The target was a cupin domain-containing protein from Flavobacteriales.

Target sequence: MIRYNQLDSLHDSTKSLSVNVLFEGKEGVTRSLQINKDGILAEHITKTDAILICVTGEVVYEDEKNNLKTLKAGDFYKIEPQVKHWVKGIENSQLLLIK

Starting minibinder sequence: SRKLIYDVADLVYRYVTAVVKGEFKNISKEQVEFILDEWFELLEDYYEKTKNKFTKNIMDAINKYKKSVKKGKFKKNADELKKKAKDLMKYLSQ

Backbone model:
């Protein structure tokens, strides 16, 4: 079986947090994120809404509005703009961030 | 809003402090640049609405720090950026 384009090939597997542009569309950008076990996307705030999709692995999303969501493969969460949030890797994970 | 931008300045201060102290395991320069760009966009919108110099100062300091990060120098220009973040927070607290 021929495998085309794999998300993990976009990242150095030793980086606990890595981000790259996957696709730049006319209106928005899709980024590939690697969050390894115990890796943290530190507290930050985004200007626009975004969707975080867990493709492989497991992460926990948490924000200042007390939302706490565990995301496994196939799960997604809509991130509210201007709300402080953070994401922690429970397992080595590959995600998409769509804006 | 003033509260949002205060929070951004506080995050810039705390994030840069953590980066300099080595608190993030195997952090890449690309990840640092990404998160600084996210915060820069919010500051830029606020600057366009208010034209206040404290917002401009932290934006300039972010750009200087990003250049240092691109060269792999995570400590260079960090103190200036932290100072400008504190100055903006003080201004917004009035």
């Amino acid at each position: 079986m021929i495998r085309y384009n794999q998300l993990d090939s976009l990242h150095d597997s030793t980086k606990s947090l890595s981000v790259n542009v996957l696709f730049e569309g006319k209106e928005g950008v899709t980024r590939s994120l690697q969050i390894n076990k115990d890796g943290i996307l530190a507290e930050h705030i985004t200007k626009t809404d975004a969707i975080l999709i867990c493709v492989t692995g497991e992460v926990v999303y948490e924000d200042e509005k007390n939302n706490l969501k565990t995301l496994k493969a196939g799960d997604f969460y809509k991130i509210e703009p201007q709300v402080k949030h953070w994401v922690k890797g429970i397992e080595n994970s590959q995600l998409l961030l769509i804006k | 809003s003033r509260k949002l931008i205060y929070d951004v300045a506080d995050l810039v201060y705390r994030y840069v402090t953590a980066v300099v102290k080595g608190e993030f395991k195997n952090i890449s320069k690309e990840q640092v640049e990404f998160i600084l760009d996210e915060w820069f966009e919010l500051l830029e919108d606020y600057y366009e609405k208010t034209k206040n110099k404290f917002t401009k100062n932290i934006m300039d300091a972010i750009n200087k720090y990003k250049k240092s990060v691109k060269k792999g120098k995570f400590k260079k220009n960090a103190d200036e950026l932290k100072k400008k973040a504190k100055d903006l927070m003080k201004y917004l607290s009035q």

All structures and outcomes were computed rather than measured, so every effect on binding is a prediction.

## Variant 1: Q31R

Q31R replaced a glutamine in the binder's second helix that lay against target Leu17. The variant ranked lower than the starting design. The arginine could not be placed reliably, leaving the loss unexplained.

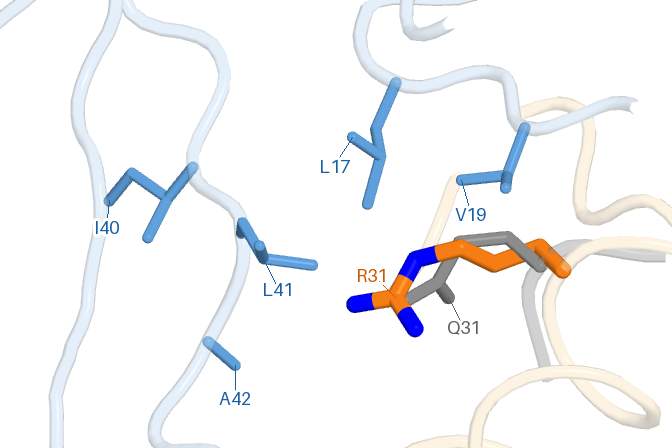
Q31R near target Leu17, Val19 and Ile40, with the old side chain gray, the new one orange and target residues blue. Only one of the repeated predictions is pictured each time, with dashes for its possible hydrogen bonds; the description keeps to bonds found in a majority of the models.

## Variant 2: R14F

In the binder's first helix, R14F removed an arginine that formed a salt bridge with target Glu43 while sitting near the like-charged Lys84. The result was a predicted loss. The phenylalanine's position was uncertain, but giving up the salt bridge was a plausible cause.

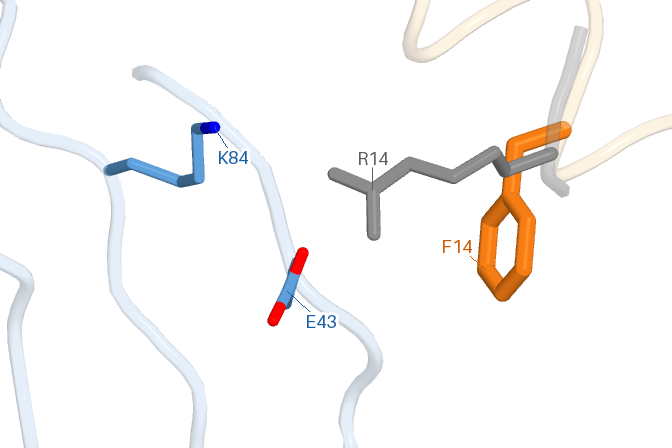
R14F beside target Glu43 and Lys84.

## Variant 3: L11S

L11S shortened a first-helix leucine that contacted target Glu43, His44, Ile45 and Lys84. The ranking hardly moved, and leucine was retained. Serine only grazed Lys84, but new packing of binder Phe34 on target Leu41 and binder Glu38 on target His44 may have compensated.

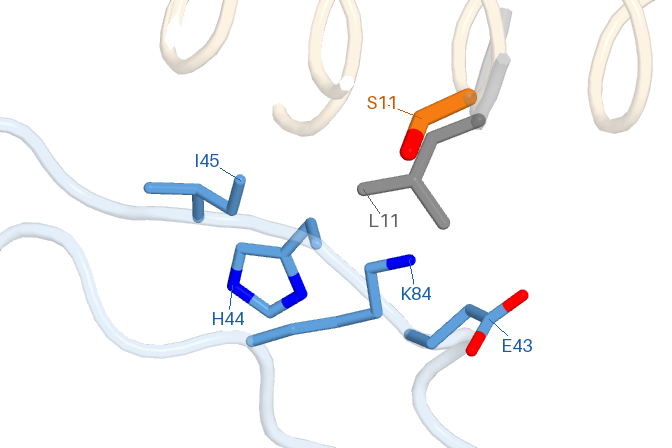
L11S with target Glu43, His44, Ile45 and Lys84.

## Variant 4: E38D

E38D trimmed a second-helix glutamate paired with target Lys99. Predicted binding was about the same, and the change was not kept. Aspartate preserved the salt bridge, which probably sufficed here, and also packed against and hydrogen-bonded to target His44, while binder Tyr15 lost contact with target Ala42.

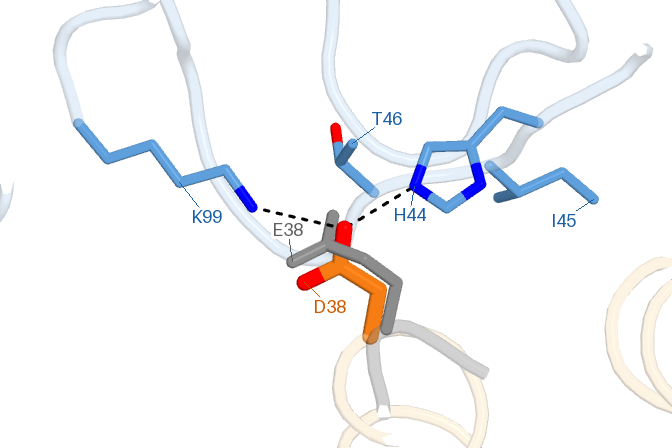
E38D with target His44, Thr46 and Lys99.

## Variant 5: I35F

I35F put an aromatic ring in place of a second-helix isoleucine that touched target His44. This variant ranked far higher and became the best design so far. Phe35 reached target Leu17, Leu41 and Ala42 as well as His44, which binder Phe34 now also contacted. The larger ring probably filled this mostly nonpolar patch more completely.

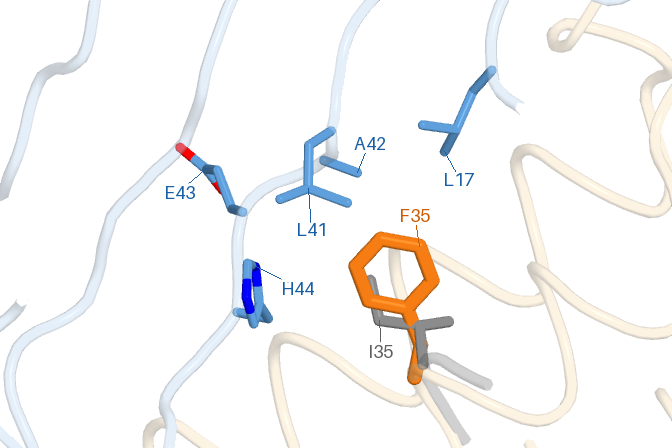
I35F among target Leu17, Leu41, Ala42 and His44.

## Variant 6: Q31R

With Phe35 in place, Q31R again replaced the glutamine resting on target Leu17. The binder was predicted to bind far more weakly. Once more the arginine had no reliable placement, though a long, charged side chain may simply suit this nonpolar neighbor poorly.

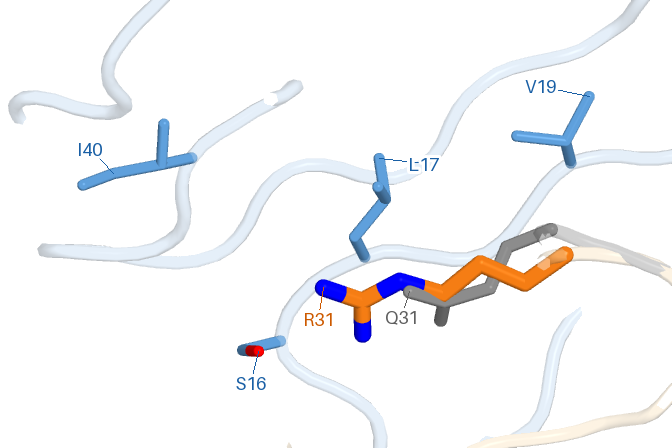
Q31R near target Ser16, Leu17, Val19 and Ile40.

## Variant 7: F35L

F35L exchanged the ring spanning target Leu17, Leu41, Ala42 and His44 for leucine. It ranked lower than the best design so far. Leucine reached only His44, and binder Phe34 lost its contact with that histidine. As with isoleucine, hydrophobicity without the ring's size and shape seemed insufficient.

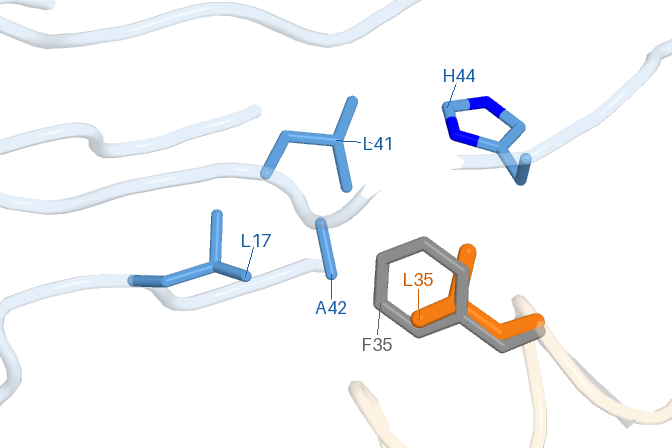
F35L among target Leu17, Leu41, Ala42 and His44.

## Variant 8: W39Q

W39Q substituted glutamine for a second-helix tryptophan that leaned on target His44. The predicted gain was large, and the change was carried forward with I35F.

Gln39 hydrogen-bonded to the backbone of target Ile45, and binder Glu41 gained packing against target Lys47. A slender amide apparently suited this loop's backbone better than a bulky indole. Binder Phe35 meanwhile lost its contacts with target Leu17, Leu41 and Ala42, so these were evidently dispensable in the new arrangement.

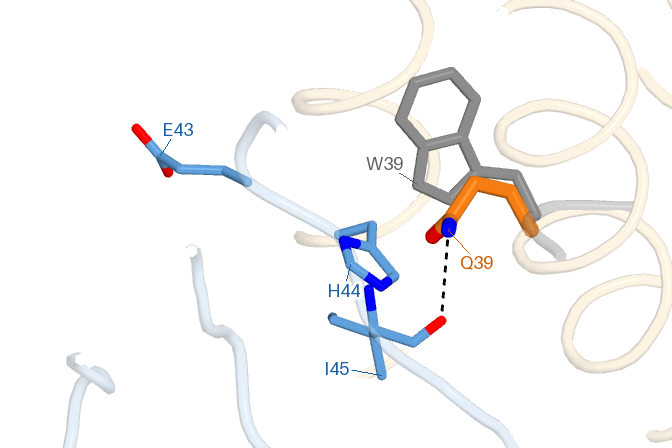
W39Q beside target Glu43, His44 and Ile45.

## Variant 9: L11V

L11V placed a smaller hydrophobic residue where leucine met target Glu43, His44, Ile45 and Lys84. The variant ranked about level and was set aside. Valine held on to Glu43 and Lys84 alone, and binder Phe34 lost target His44, suggesting that leucine's extra reach contributed little.

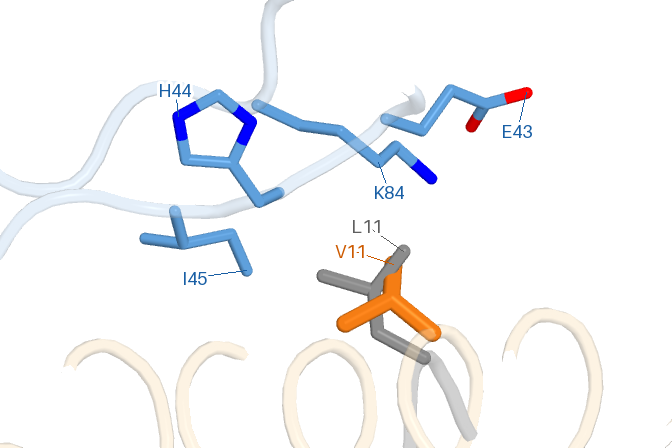
L11V with target Glu43, His44, Ile45 and Lys84.

## Variant 10: E38D

E38D was repeated on a design in which the glutamate both paired with target Lys99 and hydrogen-bonded to Thr46. This time it was expected to reduce affinity. Aspartate kept only the salt bridge, probably being too short to reach Thr46. The starting design had lacked that hydrogen bond, which may explain the earlier tolerance.

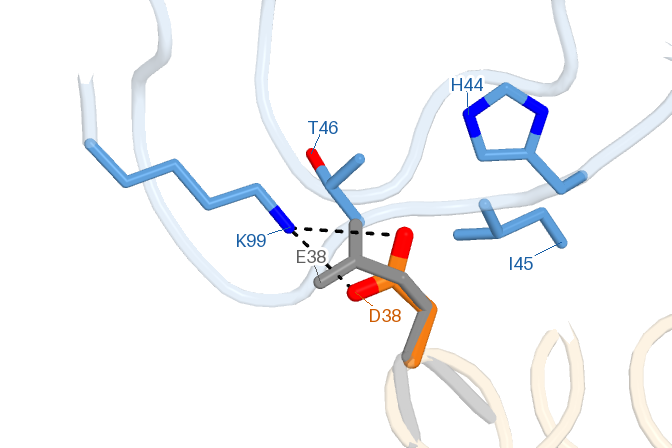
E38D near target His44, Thr46 and Lys99.

## Variant 11: F34M

F34M removed a second-helix ring nestled among target Val19, Arg31, Leu41, His44 and Leu97. A large predicted loss followed. Methionine retained just Val19 and Arg31, and binder Glu38 lost its hydrogen bond to target Thr46. A narrow, flexible chain presumably could not fill the space the ring had occupied.

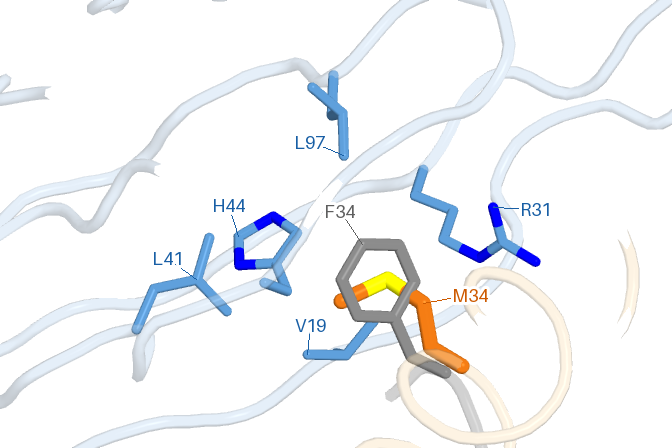
F34M among target Val19, Arg31, Leu41, His44 and Leu97.

## Variant 12: L11D

L11D introduced a carboxylate where leucine lay against target Glu43, His44, Ile45 and Lys84. The variant ranked far lower, and the aspartate's placement was unresolved. Since serine and valine had been tolerated, negative charge near Glu43 was a likelier cause than lost bulk.

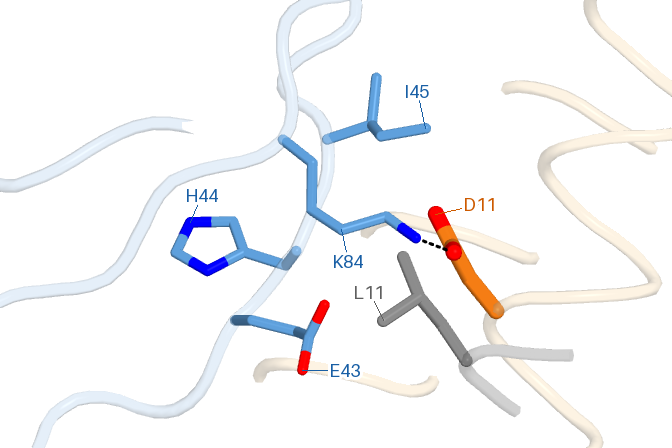
L11D with target Glu43, His44, Ile45 and Lys84.

## Variant 13: K64S

K64S altered a third-helix lysine that had no persistent contact with the target. Predicted affinity was essentially unchanged, and lysine stayed. Serine likewise made no lasting contact, as expected for a position outside the interface.

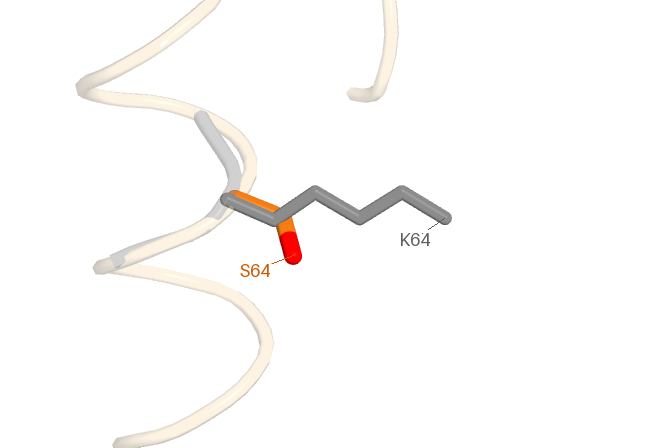
K64S, with no target residue near enough to be drawn.

## Variant 14: F34Y

F34Y added a hydroxyl to the ring seated among target Val19, Arg31, Leu41, His44 and Leu97. It ranked about equally and was not adopted. Tyrosine kept all this packing and hydrogen-bonded to His44, while binder Glu38 lost its bond to target Thr46. The two bonds may have offset each other, with the ring supplying what mattered most.

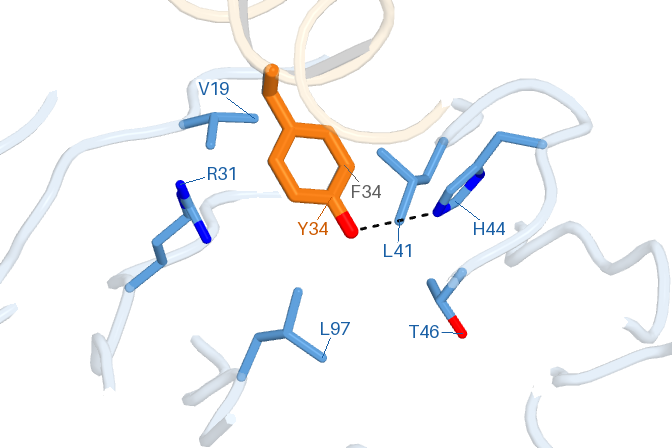
F34Y among target Val19, Arg31, Leu41, His44, Thr46 and Leu97.

## Variant 15: F35Y

F35Y added a hydroxyl to the neighboring ring, which by now touched only target His44. This variant was predicted to bind more weakly. Tyrosine nevertheless contacted target Ala42, Glu43 and His44 and hydrogen-bonded to the Glu43 backbone. Binder Phe34 lost target His44, and this, or the cost of partly burying a hydroxyl, may have outweighed the additions.

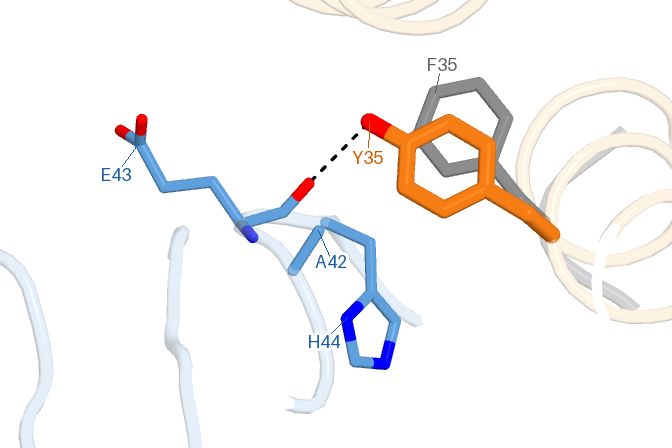
F35Y beside target Ala42, Glu43 and His44.

## Variant 16: E30F

E30F replaced a second-helix glutamate that only brushed target Val19 and Asn20. The design ranked lower. Phenylalanine made the same marginal contacts, which offered no clear explanation for the decline.

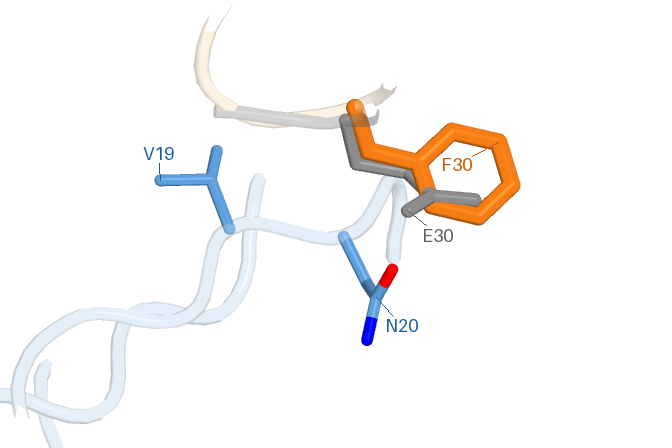
E30F near target Val19 and Asn20.

## Variant 17: E30S

E30S exchanged that same glutamate, at the fringe of target Val19 and Asn20, for serine. The change was expected to enhance affinity and joined I35F and W39Q in the best design so far.

Ser30 packed against target Val19 and hydrogen-bonded to its backbone. In the adjoining binder loop, Phe24 gained contact with target Ile40, and the backbones of Lys25 and Asn26 bonded to target Ser16. Binder Asp7 also no longer lay close to the like-charged target Glu64. A small polar residue probably let the helix and loop settle closer to the target.

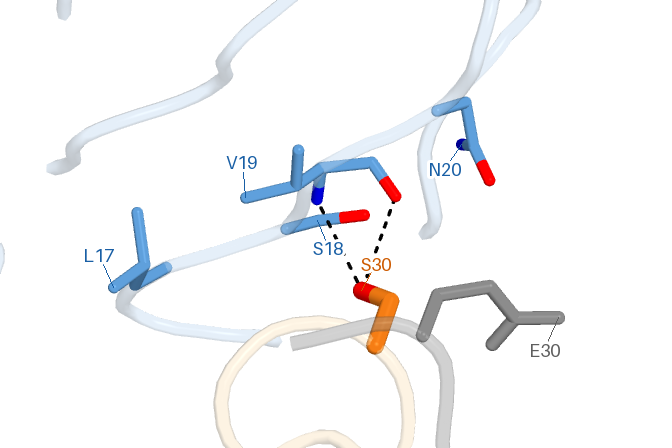
E30S alongside target Leu17, Ser18, Val19 and Asn20.

## Variant 18: Q39F

Q39F returned an aromatic ring to the position where glutamine bonded to the backbone of target Ile45. The outcome was a predicted loss. Like the original tryptophan, phenylalanine rested on target His44 without that hydrogen bond, the likely cause. The binder loop also traded its contacts with target Ile40 and Ser16 for bonds to Thr14 and Lys15, and binder Asp7 again approached target Glu64.

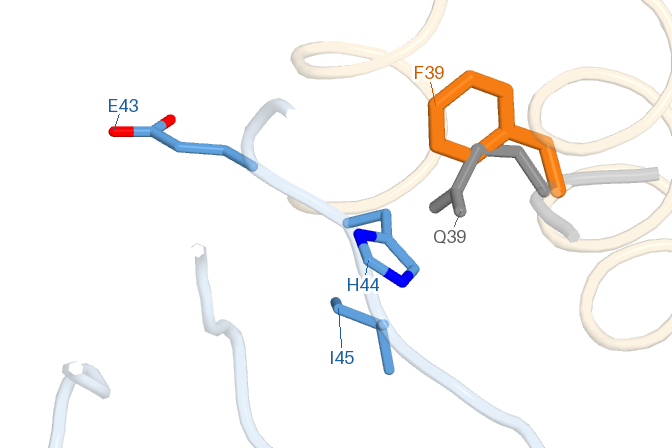
Q39F beside target Glu43, His44 and Ile45.

## Variant 19: D7E

D7E lengthened a first-helix aspartate that scarcely reached target Ile45 and Lys84. The ranking was much the same, so aspartate remained. Glutamate came near target Glu64, but any repulsion appeared to cost little.

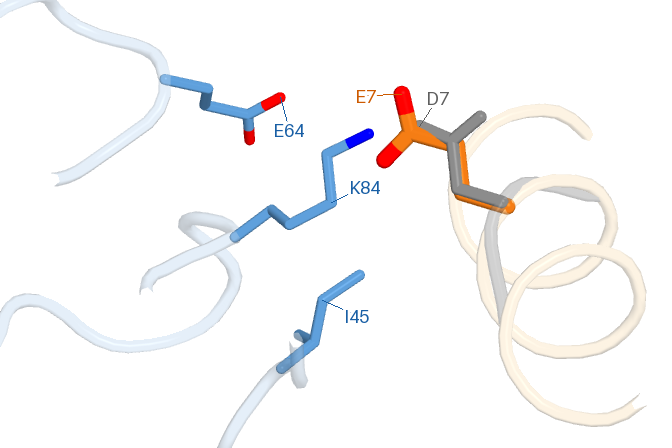
D7E near target Ile45, Glu64 and Lys84.

## The final design

The best design overall carried E30S+I35F+W39Q. It ranked far higher than the starting design, and its interface was modeled with confidence.

Final sequence: SRKLIYDVADLVYRYVTAVVKGEFKNISKSQVEFFLDEQFELLEDYYEKTKNKFTKNIMDAINKYKKSVKKGKFKKNADELKKKAKDLMKYLSQ

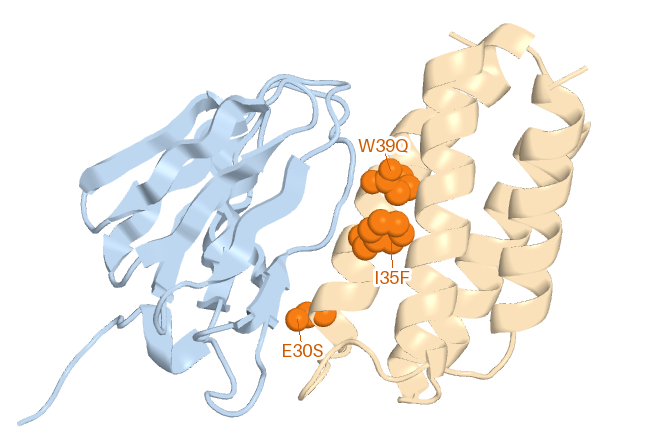
The final complex, with the target pale blue, the binder pale orange and the side chains of E30S+I35F+W39Q as orange spheres.

The predictions favored a binder whose second helix combined aromatic packing with hydrogen bonds to the target's backbone. Binder position 34 called for phenylalanine or tyrosine against target Val19, Arg31, Leu41, His44 and Leu97, and position 35 for phenylalanine beside His44. On either side, serine at 30 and glutamine at 39 suited the backbones of target Val19 and Ile45. The models also favored keeping binder Glu38 against target Thr46 and Lys99, binder Arg14 against target Glu43, and binder Gln31 against target Leu17.

Binder positions 7 and 64 tolerated the changes tried, and position 11 accepted smaller uncharged residues. The predictions disfavored aspartate at 11, arginine at 31, methionine at 34, aliphatic residues or tyrosine at 35, and the aromatic rings tried at 14, 30 and 39, as well as shortening Glu38 once it reached target Thr46.